Biochemist: The target is a Cro/CI family transcriptional regulator from Pseudomonas.

Target sequence: MDLRTAFAGVLRALRLVRGARYADLSDATHRRKVAELENAQTSITLEQFDALAESLGLDAISLMALCVAQREGVVARVRIGVSMAKLADFETAGGMELIQEQFDDTGALVKRSRGRPLNADNEKAVLALKAEGLSPQQAATRLGLALTSVMEYWRK

Starting minibinder: MPRFDLKEIVERARGKSPREKQRVVREAQEALEREVRPEAEREGKSEAEFNLIMGRIFAEDYRKHPEAYRKLASQ

Predicted structure:
Amino acid sequence: MDLRTAFAGVLRALRLVRGARYADLSDATHRRKVAELENAQTSITLEQFDALAESLGLDAISLMALCVAQREGVVARVRIGVSMAKLADFETAGGMELIQEQFDDTGALVKRSRGRPLNADNEKAVLALKAEGLSPQQAATRLGLALTSVMEYWRK
Amino acid sequence: MPRFDLKEIVERARGKSPREKQRVVREAQEALEREVRPEAEREGKSEAEFNLIMGRIFAEDYRKHPEAYRKLASQ
Repeated sequence: MDLRTAFAGVLRALRLVRGARYADLSDATHRRKVAELENAQTSITLEQFDALAESLGLDAISLMALCVAQREGVVARVRIGVSMAKLADFETAGGMELIQEQFDDTGALVKRSRGRPLNADNEKAVLALKAEGLSPQQAATRLGLALTSVMEYWRK
Repeated sequence: MPRFDLKEIVERARGKSPREKQRVVREAQEALEREVRPEAEREGKSEAEFNLIMGRIFAEDYRKHPEAYRKLASQ
């Protein structure tokens, strides 16, 4: 079962639990979108998923847990427990600091270097992280560089 | 302490349909809840605190045997 199919089934069940019907929706375009989602005919954006979870009396985390658990053949609270362990591992690996590095003091995304290196500064930064024992993917993430660019420096 | 054992659940779910696998997992969660909930109630814990205890037990068993979870999710 893929995620789109699991989502369709979960969405149907949630609408039934709340007693919502297609006719109760005020907008024909909205009704059509919901019907397409409940038939696994389309996907949605992150923003649409978040708004849909809110409208169903859930949050995006709970809705995703139901969908992923259905896809995996488990139950949502068990799957959340697994996710708690994965989040703890991400934190231990320094992942929260890496996330913070993507944003400036105003909360905007920092600009990343393009795939073309500017000069020896990128090479120095990549080789320093290699010397620290990071993987090429970790170094690429840390520096905001394309993995292909990092690998060009990684090679002798 | 009550047990939730992913390795045992994988064995019980072997060869079962997706619906039957989900039932095995749900029954294991329910069995754990029957052991943990009375203790949480005796200690005066809220529903939120009870659910955090359940989540910690799931996380701890996953961490001990992450390969067992991958087998369960894929079979």

Structural biologist: All structures and effects here come from comparing computed predictions, not from measurements.

Biochemist: The first step makes three binder mutations: Q to D at position 22, V to A at position 25 and Y to F at position 69. Q22 hydrogen-bonds to the target's Q70 and V74 backbone and touches G73. V25 rests on the target's V74, while Y69 hydrogen-bonds to its E72 and touches V74 and V82. I'd predict impaired recognition. True?

Structural biologist: True, and severely: no reliable complex is predicted. Aspartate is shorter and cannot donate hydrogen bonds, alanine covers less surface, and phenylalanine lacks the hydroxyl. Any of these could matter. The starting design remains our template, the best so far.

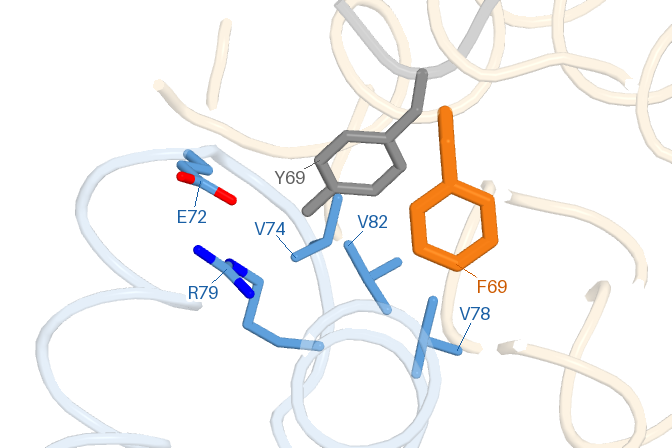
Y to F at position 69, overlaid on the template's pose, with the old side chain gray, the new one orange and target residues E72, V74 and V82 blue. Here and below, any dashes link polar atoms that lie close in one sampled model; the text goes by what most predictions agree on, which may be fewer bonds.

Biochemist: Next is F to P at position 58, in the binder's third helix. F58 lies against the target's R77 and V78. Is predicted binding lower or higher?

Structural biologist: Much lower, with no convincing placement. Proline lacks the backbone NH that a helix needs, so it probably distorts this one.

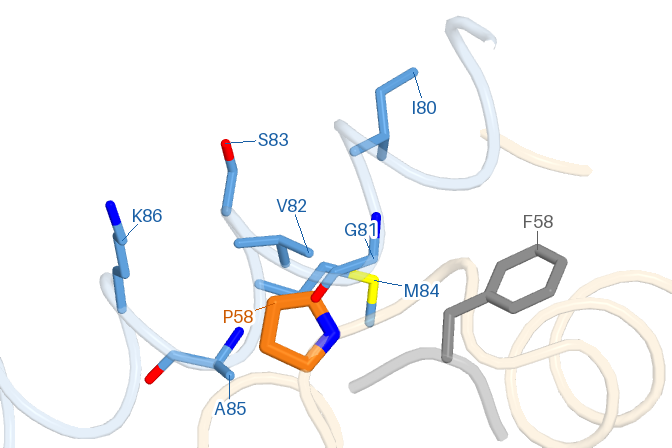
F to P at position 58, overlaid on the template's pose, near target G81, V82 and A85.

Biochemist: Does R to Y at position 26 leave predicted affinity intact? R26, in the binder's second helix, leans on the target's V75.

Structural biologist: No, it drops, and the pose becomes uncertain. A rigid ring may fit beside that valine less easily than arginine's flexible chain.

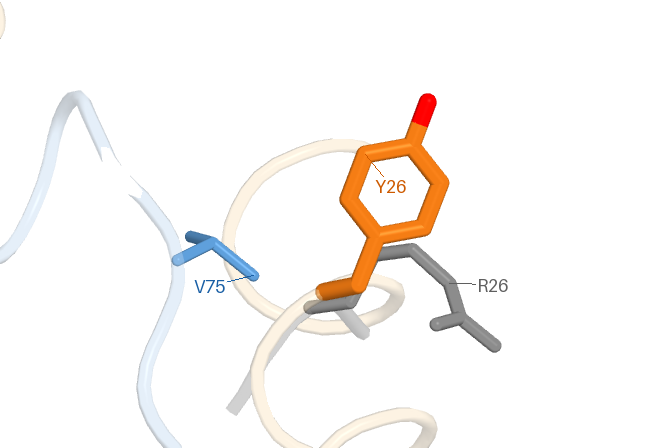
R to Y at position 26, with target V75.

Biochemist: The binder's R63 touches the target's A85, hydrogen-bonds to its backbone and forms a salt bridge with D89. Suppose I expect R to D at position 63 to impair recognition. Is that true?

Structural biologist: It is: the predicted loss is large, and no dependable pose remains. Aspartate likely falls short of the target's A85 backbone and repels its D89.

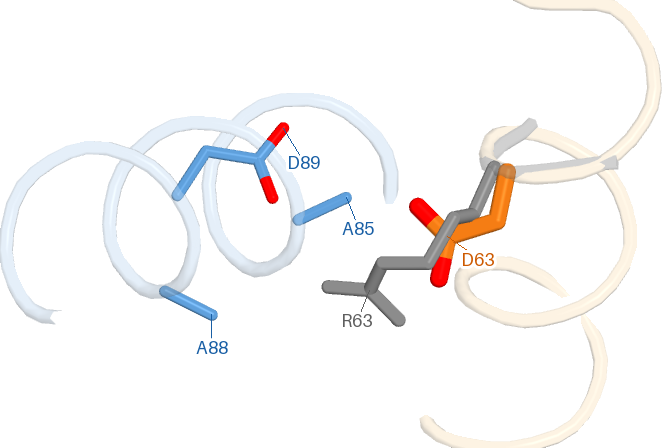
R to D at position 63, overlaid on the template's pose, with target A85, A88 and D89.

Biochemist: And with R to W at position 63, replacing the same arginine, is modelled binding lower or higher?

Structural biologist: Lower, though less drastically, and again without a trustworthy pose. Tryptophan avoids charge repulsion but cannot form the salt bridge, which suggests that bulk is no substitute for a long, positive side chain.

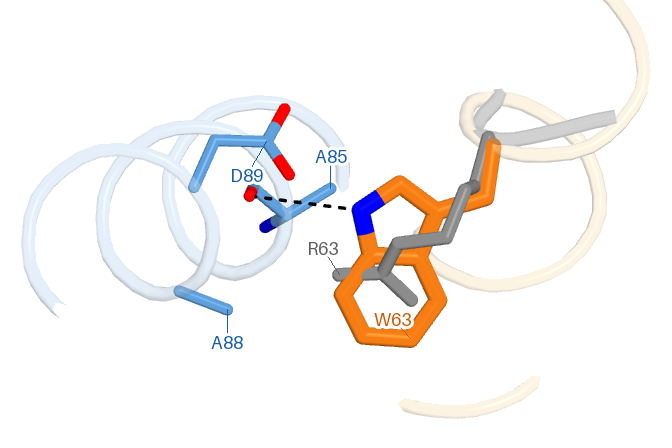
W in place of R at position 63, with target A85, A88 and D89.

Biochemist: E33, in the binder's second helix, forms a salt bridge with the target's R77. Does computed affinity survive E to R at position 33?

Structural biologist: No, it falls steeply, and the binder finds no clear seat. An attractive pair presumably becomes two positive charges facing each other.

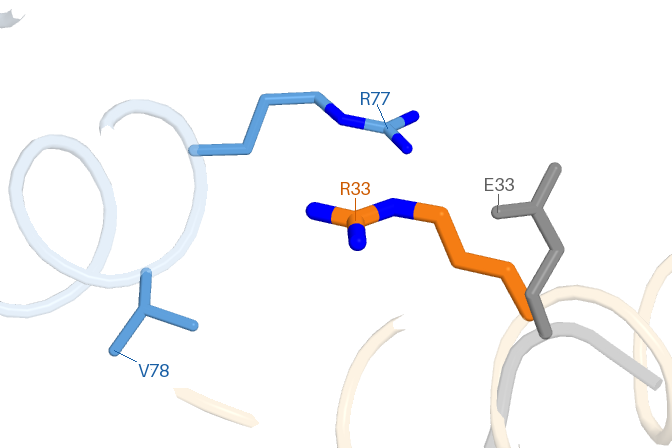
E to R at position 33, overlaid on the template's pose, with target R77 and V78.

Biochemist: Now take N to F at position 51, F to Y at position 58 and Y to F at position 69. N51 hydrogen-bonds to the target's R77, F58 touches its R77 and V78, and Y69 meets its E72, V74 and V82. Predicted recognition suffers: true?

Structural biologist: True, by a wide margin, with no credible complex. Two hydrogen-bonding groups disappear and a hydroxyl arrives beside a hydrophobic residue, but their effects can't be separated.

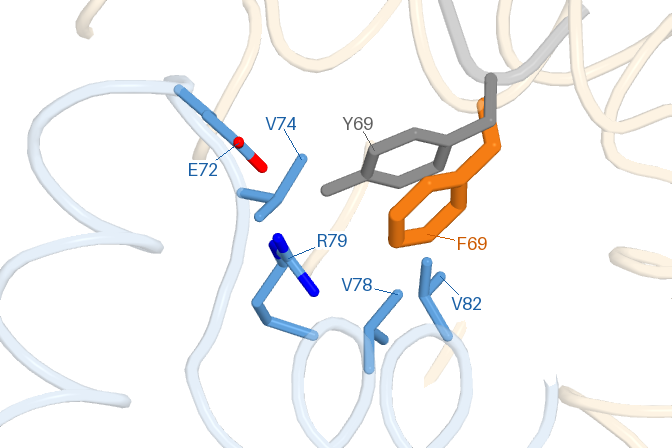
Y to F at position 69, overlaid on the template's pose, among target E72, V74, R79 and V82.

Biochemist: A59, in the binder's third helix, only grazes the target's G81, M84 and A85. Is predicted binding lower or higher after A to S at position 59?

Structural biologist: Neither; it is essentially the same. Serine touches the target's G81 and hydrogen-bonds to its backbone, while the binder's Y62 loses contact with the target's K86. Gain and loss may cancel, and the template keeps its alanine.

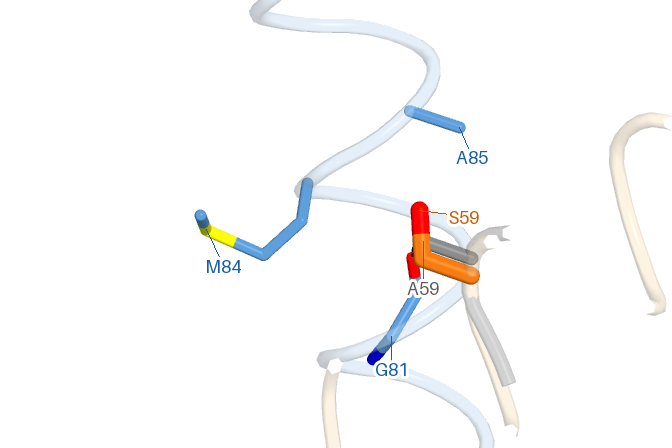
A to S at position 59, with target G81, M84 and A85.

Biochemist: This step combines R to E at position 3, K to Q at position 21 and F to Y at position 58. R3, in a binder loop, has no lasting contact. K21 hydrogen-bonds to the target's E72 backbone and touches G73, and F58 meets its R77 and V78. Is expected affinity intact?

Structural biologist: No, it drops sharply, leaving the pose unresolved. Glutamine may not reproduce lysine's backbone bond, or the tyrosine hydroxyl may fit poorly. Even the charge reversal could contribute.

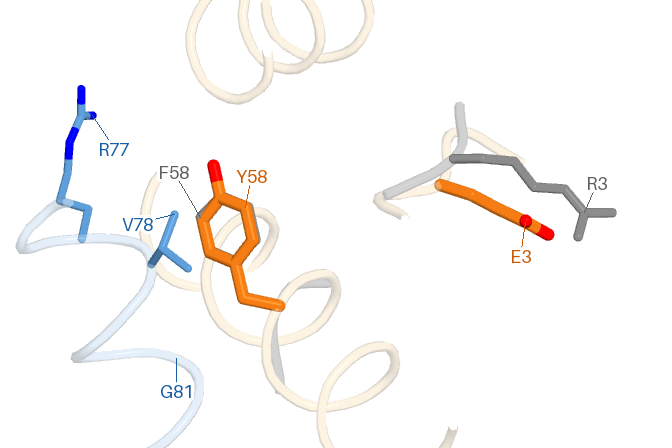
F to Y at position 58 and R to E at position 3, with target R77, V78 and G81.

Biochemist: The binder's Y62 spreads across the target's V82, A85 and K86. My claim is that Y to E at position 62 impairs modelled recognition. True?

Structural biologist: True, greatly, and no firm docking emerges. Glutamate could in principle pair with the lysine, but it probably makes a poor cover for the nonpolar valine and alanine.

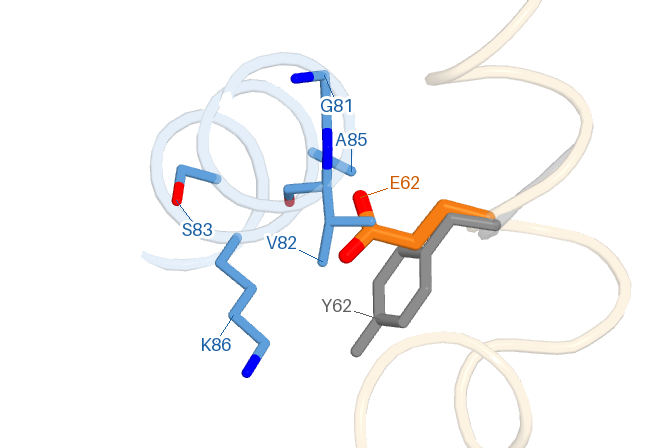
Y to E at position 62, overlaid on the template's pose, with target V82, A85 and K86.

Biochemist: Back to the binder's A59, which brushes the target's G81, M84 and A85. Does A to K at position 59 make predicted binding lower or higher?

Structural biologist: Far lower, with no reliable arrangement. Since serine is tolerated, the likely trouble is forcing a long, charged side chain into a tight, uncharged spot.

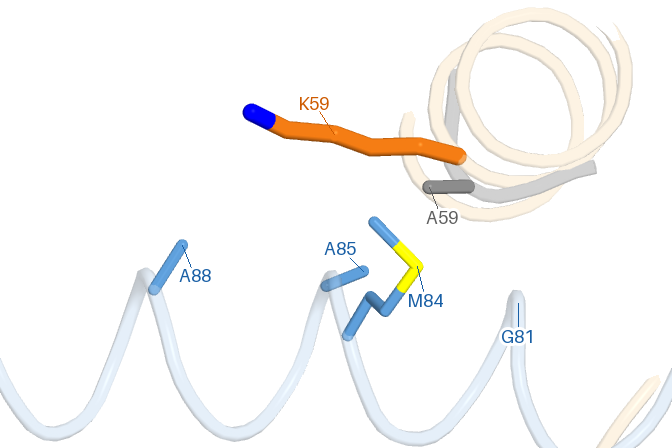
A to K at position 59, overlaid on the template's pose, with target G81, M84 and A85.

Biochemist: P18, in the binder's second helix, makes no consistent target contact. Does P to H at position 18 leave predicted affinity intact?

Structural biologist: No, it actually increases. Histidine touches the target's M1 and G73 and hydrogen-bonds to its Q70 backbone. The binder's Q22 also gains packing against the target's V74, and Y69 against its R79. A polar ring seems to extend the interface where proline offers little. This becomes the template.

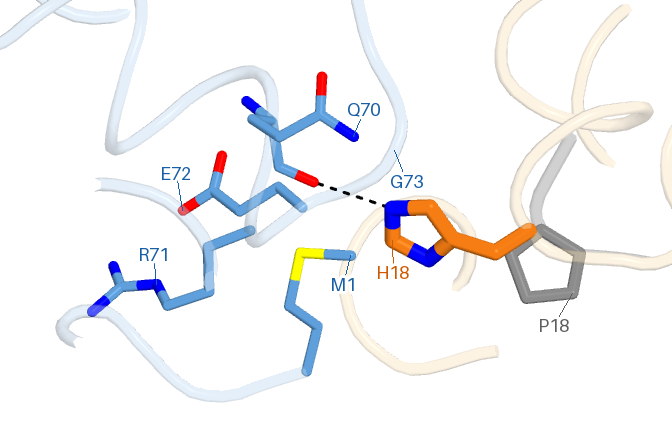
P to H at position 18, with target M1, Q70 and G73.

Biochemist: On that template come F to L at position 4, K to Q at position 21 and Y to F at position 69. F4 reaches from a loop to the target's V78, K21 holds its E72 backbone and G73, and Y69 contacts its E72, V74, R79 and V82. I'd expect impaired recognition. True?

Structural biologist: True; the predicted decline is large and the pose is in doubt. Every variant lacking the binder's Y69 hydroxyl fares badly, hinting that its bond to the target's E72 matters, but that mutation never appears alone.

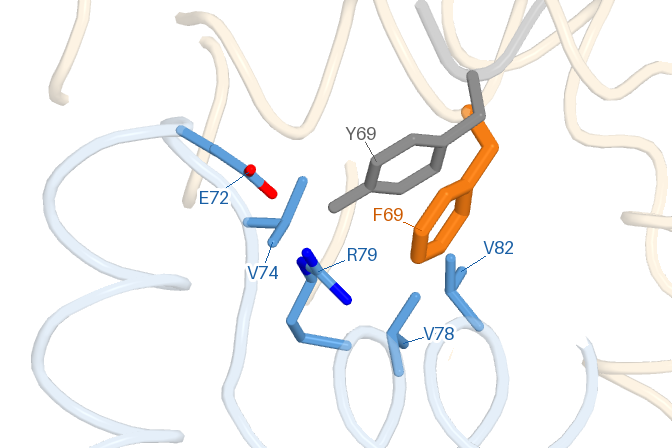
Y to F at position 69, overlaid on the template's pose, beside target E72, V74, V78, R79 and V82.

Biochemist: Consider F to I at position 4, F to S at position 58 and R to W at position 63. Both phenylalanines touch the target's V78, F58 also meets its R77, and R63 contacts its A85. Is computed binding lower or higher?

Structural biologist: Much lower, without a believable complex. The tryptophan is already unfavorable alone, and reduced hydrophobic cover on the target's V78 may add to the loss.

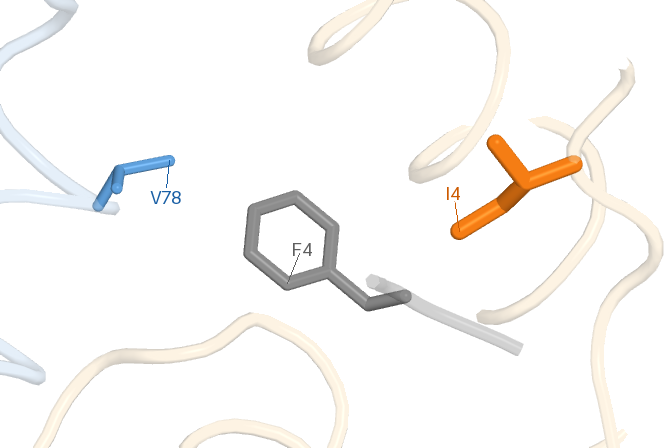
F to I at position 4, overlaid on the template's pose, with target V78.

Biochemist: Does F to V at position 58, replacing the ring that lies on the target's R77 and V78, leave predicted affinity intact?

Structural biologist: No, it rises. Valine keeps the contact with the target's V78 and trades R77 for G81. Glycine has no side chain, so a compact hydrophobic residue may nestle against the helix there, without proline's backbone penalty. The template now carries H18 and V58.

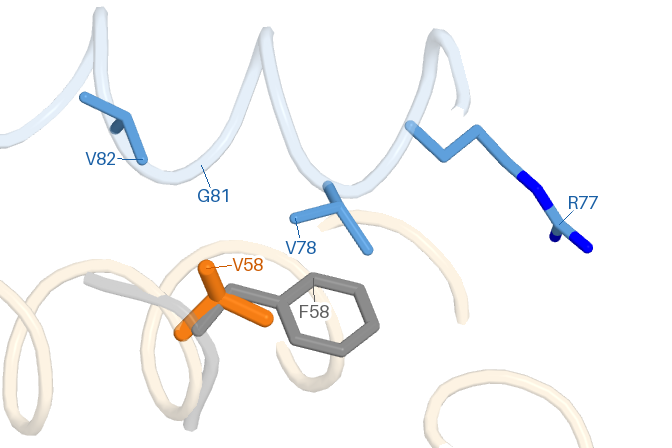
F to V at position 58, with target R77, V78 and G81.

Biochemist: Next come R to E at position 26, Q to Y at position 29 and N to Q at position 51. R26 touches the target's V75, Q29 touches its V75 and R77, and N51 hydrogen-bonds to its R77. Modelled recognition is impaired: true?

Structural biologist: Not true; it stays about steady. The binder's E26 still touches the target's V75, Y29 lies on its R77 and V78, and Q51 keeps the bond to R77. Small effects could be offsetting each other. The template is unchanged.

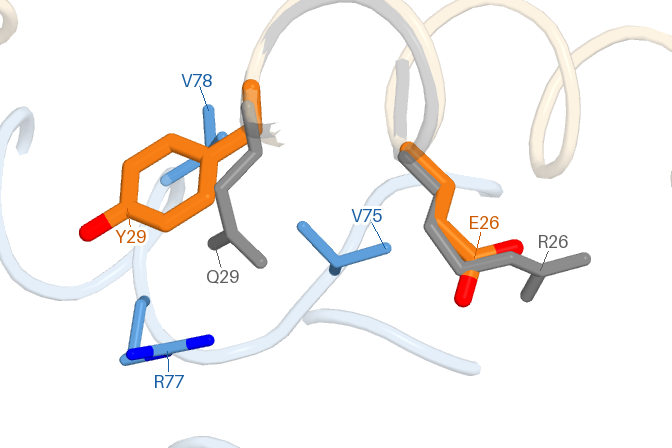
Q to Y at position 29 and R to E at position 26, with target V75, R77 and V78.

Biochemist: What about D to S at position 5, with Q to Y at position 29 and N to Q at position 51? The binder's loop residue D5 has no stable contact, Q29 meets the target's V75 and R77, and N51 bonds to that arginine. Is predicted binding lower or higher?

Structural biologist: Higher, and all three are kept. S5 makes no stable contact either. Y29 again covers the target's R77 and V78, plausibly because a ring suits both arginine's flat end and valine, and Q51 bonds to R77. The edge over the previous step could come from retaining the binder's R26 or gaining S5; the contacts don't say which.

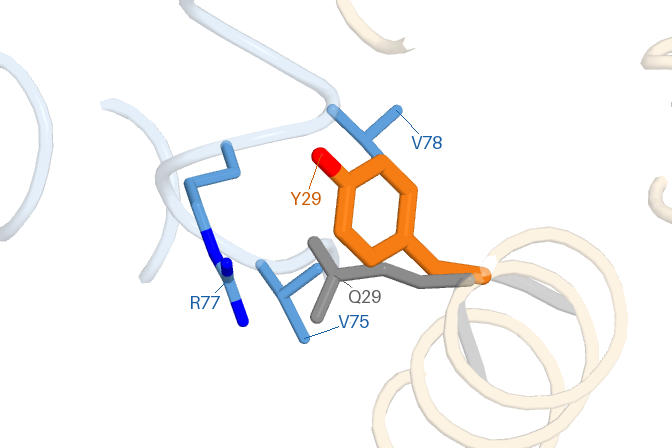
Q to Y at position 29, with target V75, R77 and V78.

Biochemist: Which design is best overall?

Structural biologist: That one, carrying S5, H18, Y29, Q51 and V58. It has a confidently modelled interface and is predicted to bind far better than the start.

Final sequence: MPRFSLKEIVERARGKSHREKQRVVREAYEALEREVRPEAEREGKSEAEFQLIMGRIVAEDYRKHPEAYRKLASQ

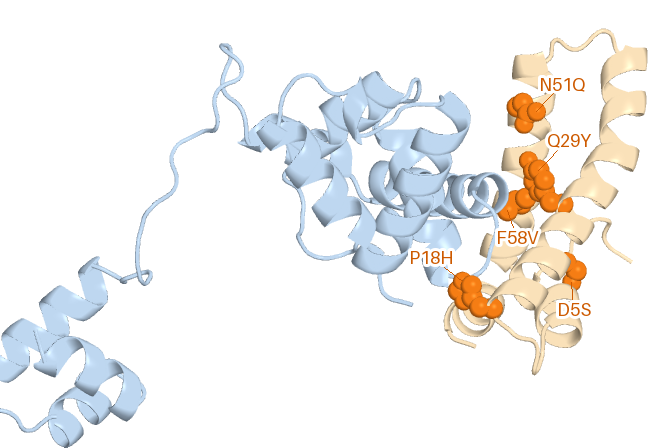
The final complex, with the target pale blue, the binder pale orange and side chains that differ from the start as orange spheres.

Biochemist: So what does this target want from a binder?

Structural biologist: The predictions favor hydrophobic cover for its valines, bordered by polar partners. On the binder, F4, V25, Y29 and a compact V58 surround the target's V78, while Y62, Y69 and L72 cover its V82 and V74. Hydrogen-bonding side chains at binder positions 18, 21, 22 and 69 engage the target's stretch from Q70 to V74, although only position 18 is changed alone.

They also favor complementary charges: the binder's E33, supported by Q51, faces the target's R77, and the binder's R63 faces the target's D89. Binder position 59 should stay small and position 26 probably flexible. The changes to avoid are reversing either salt-bridging charge, proline at 58, lysine at 59, glutamate at 62, and aromatic rings at 26 or 63.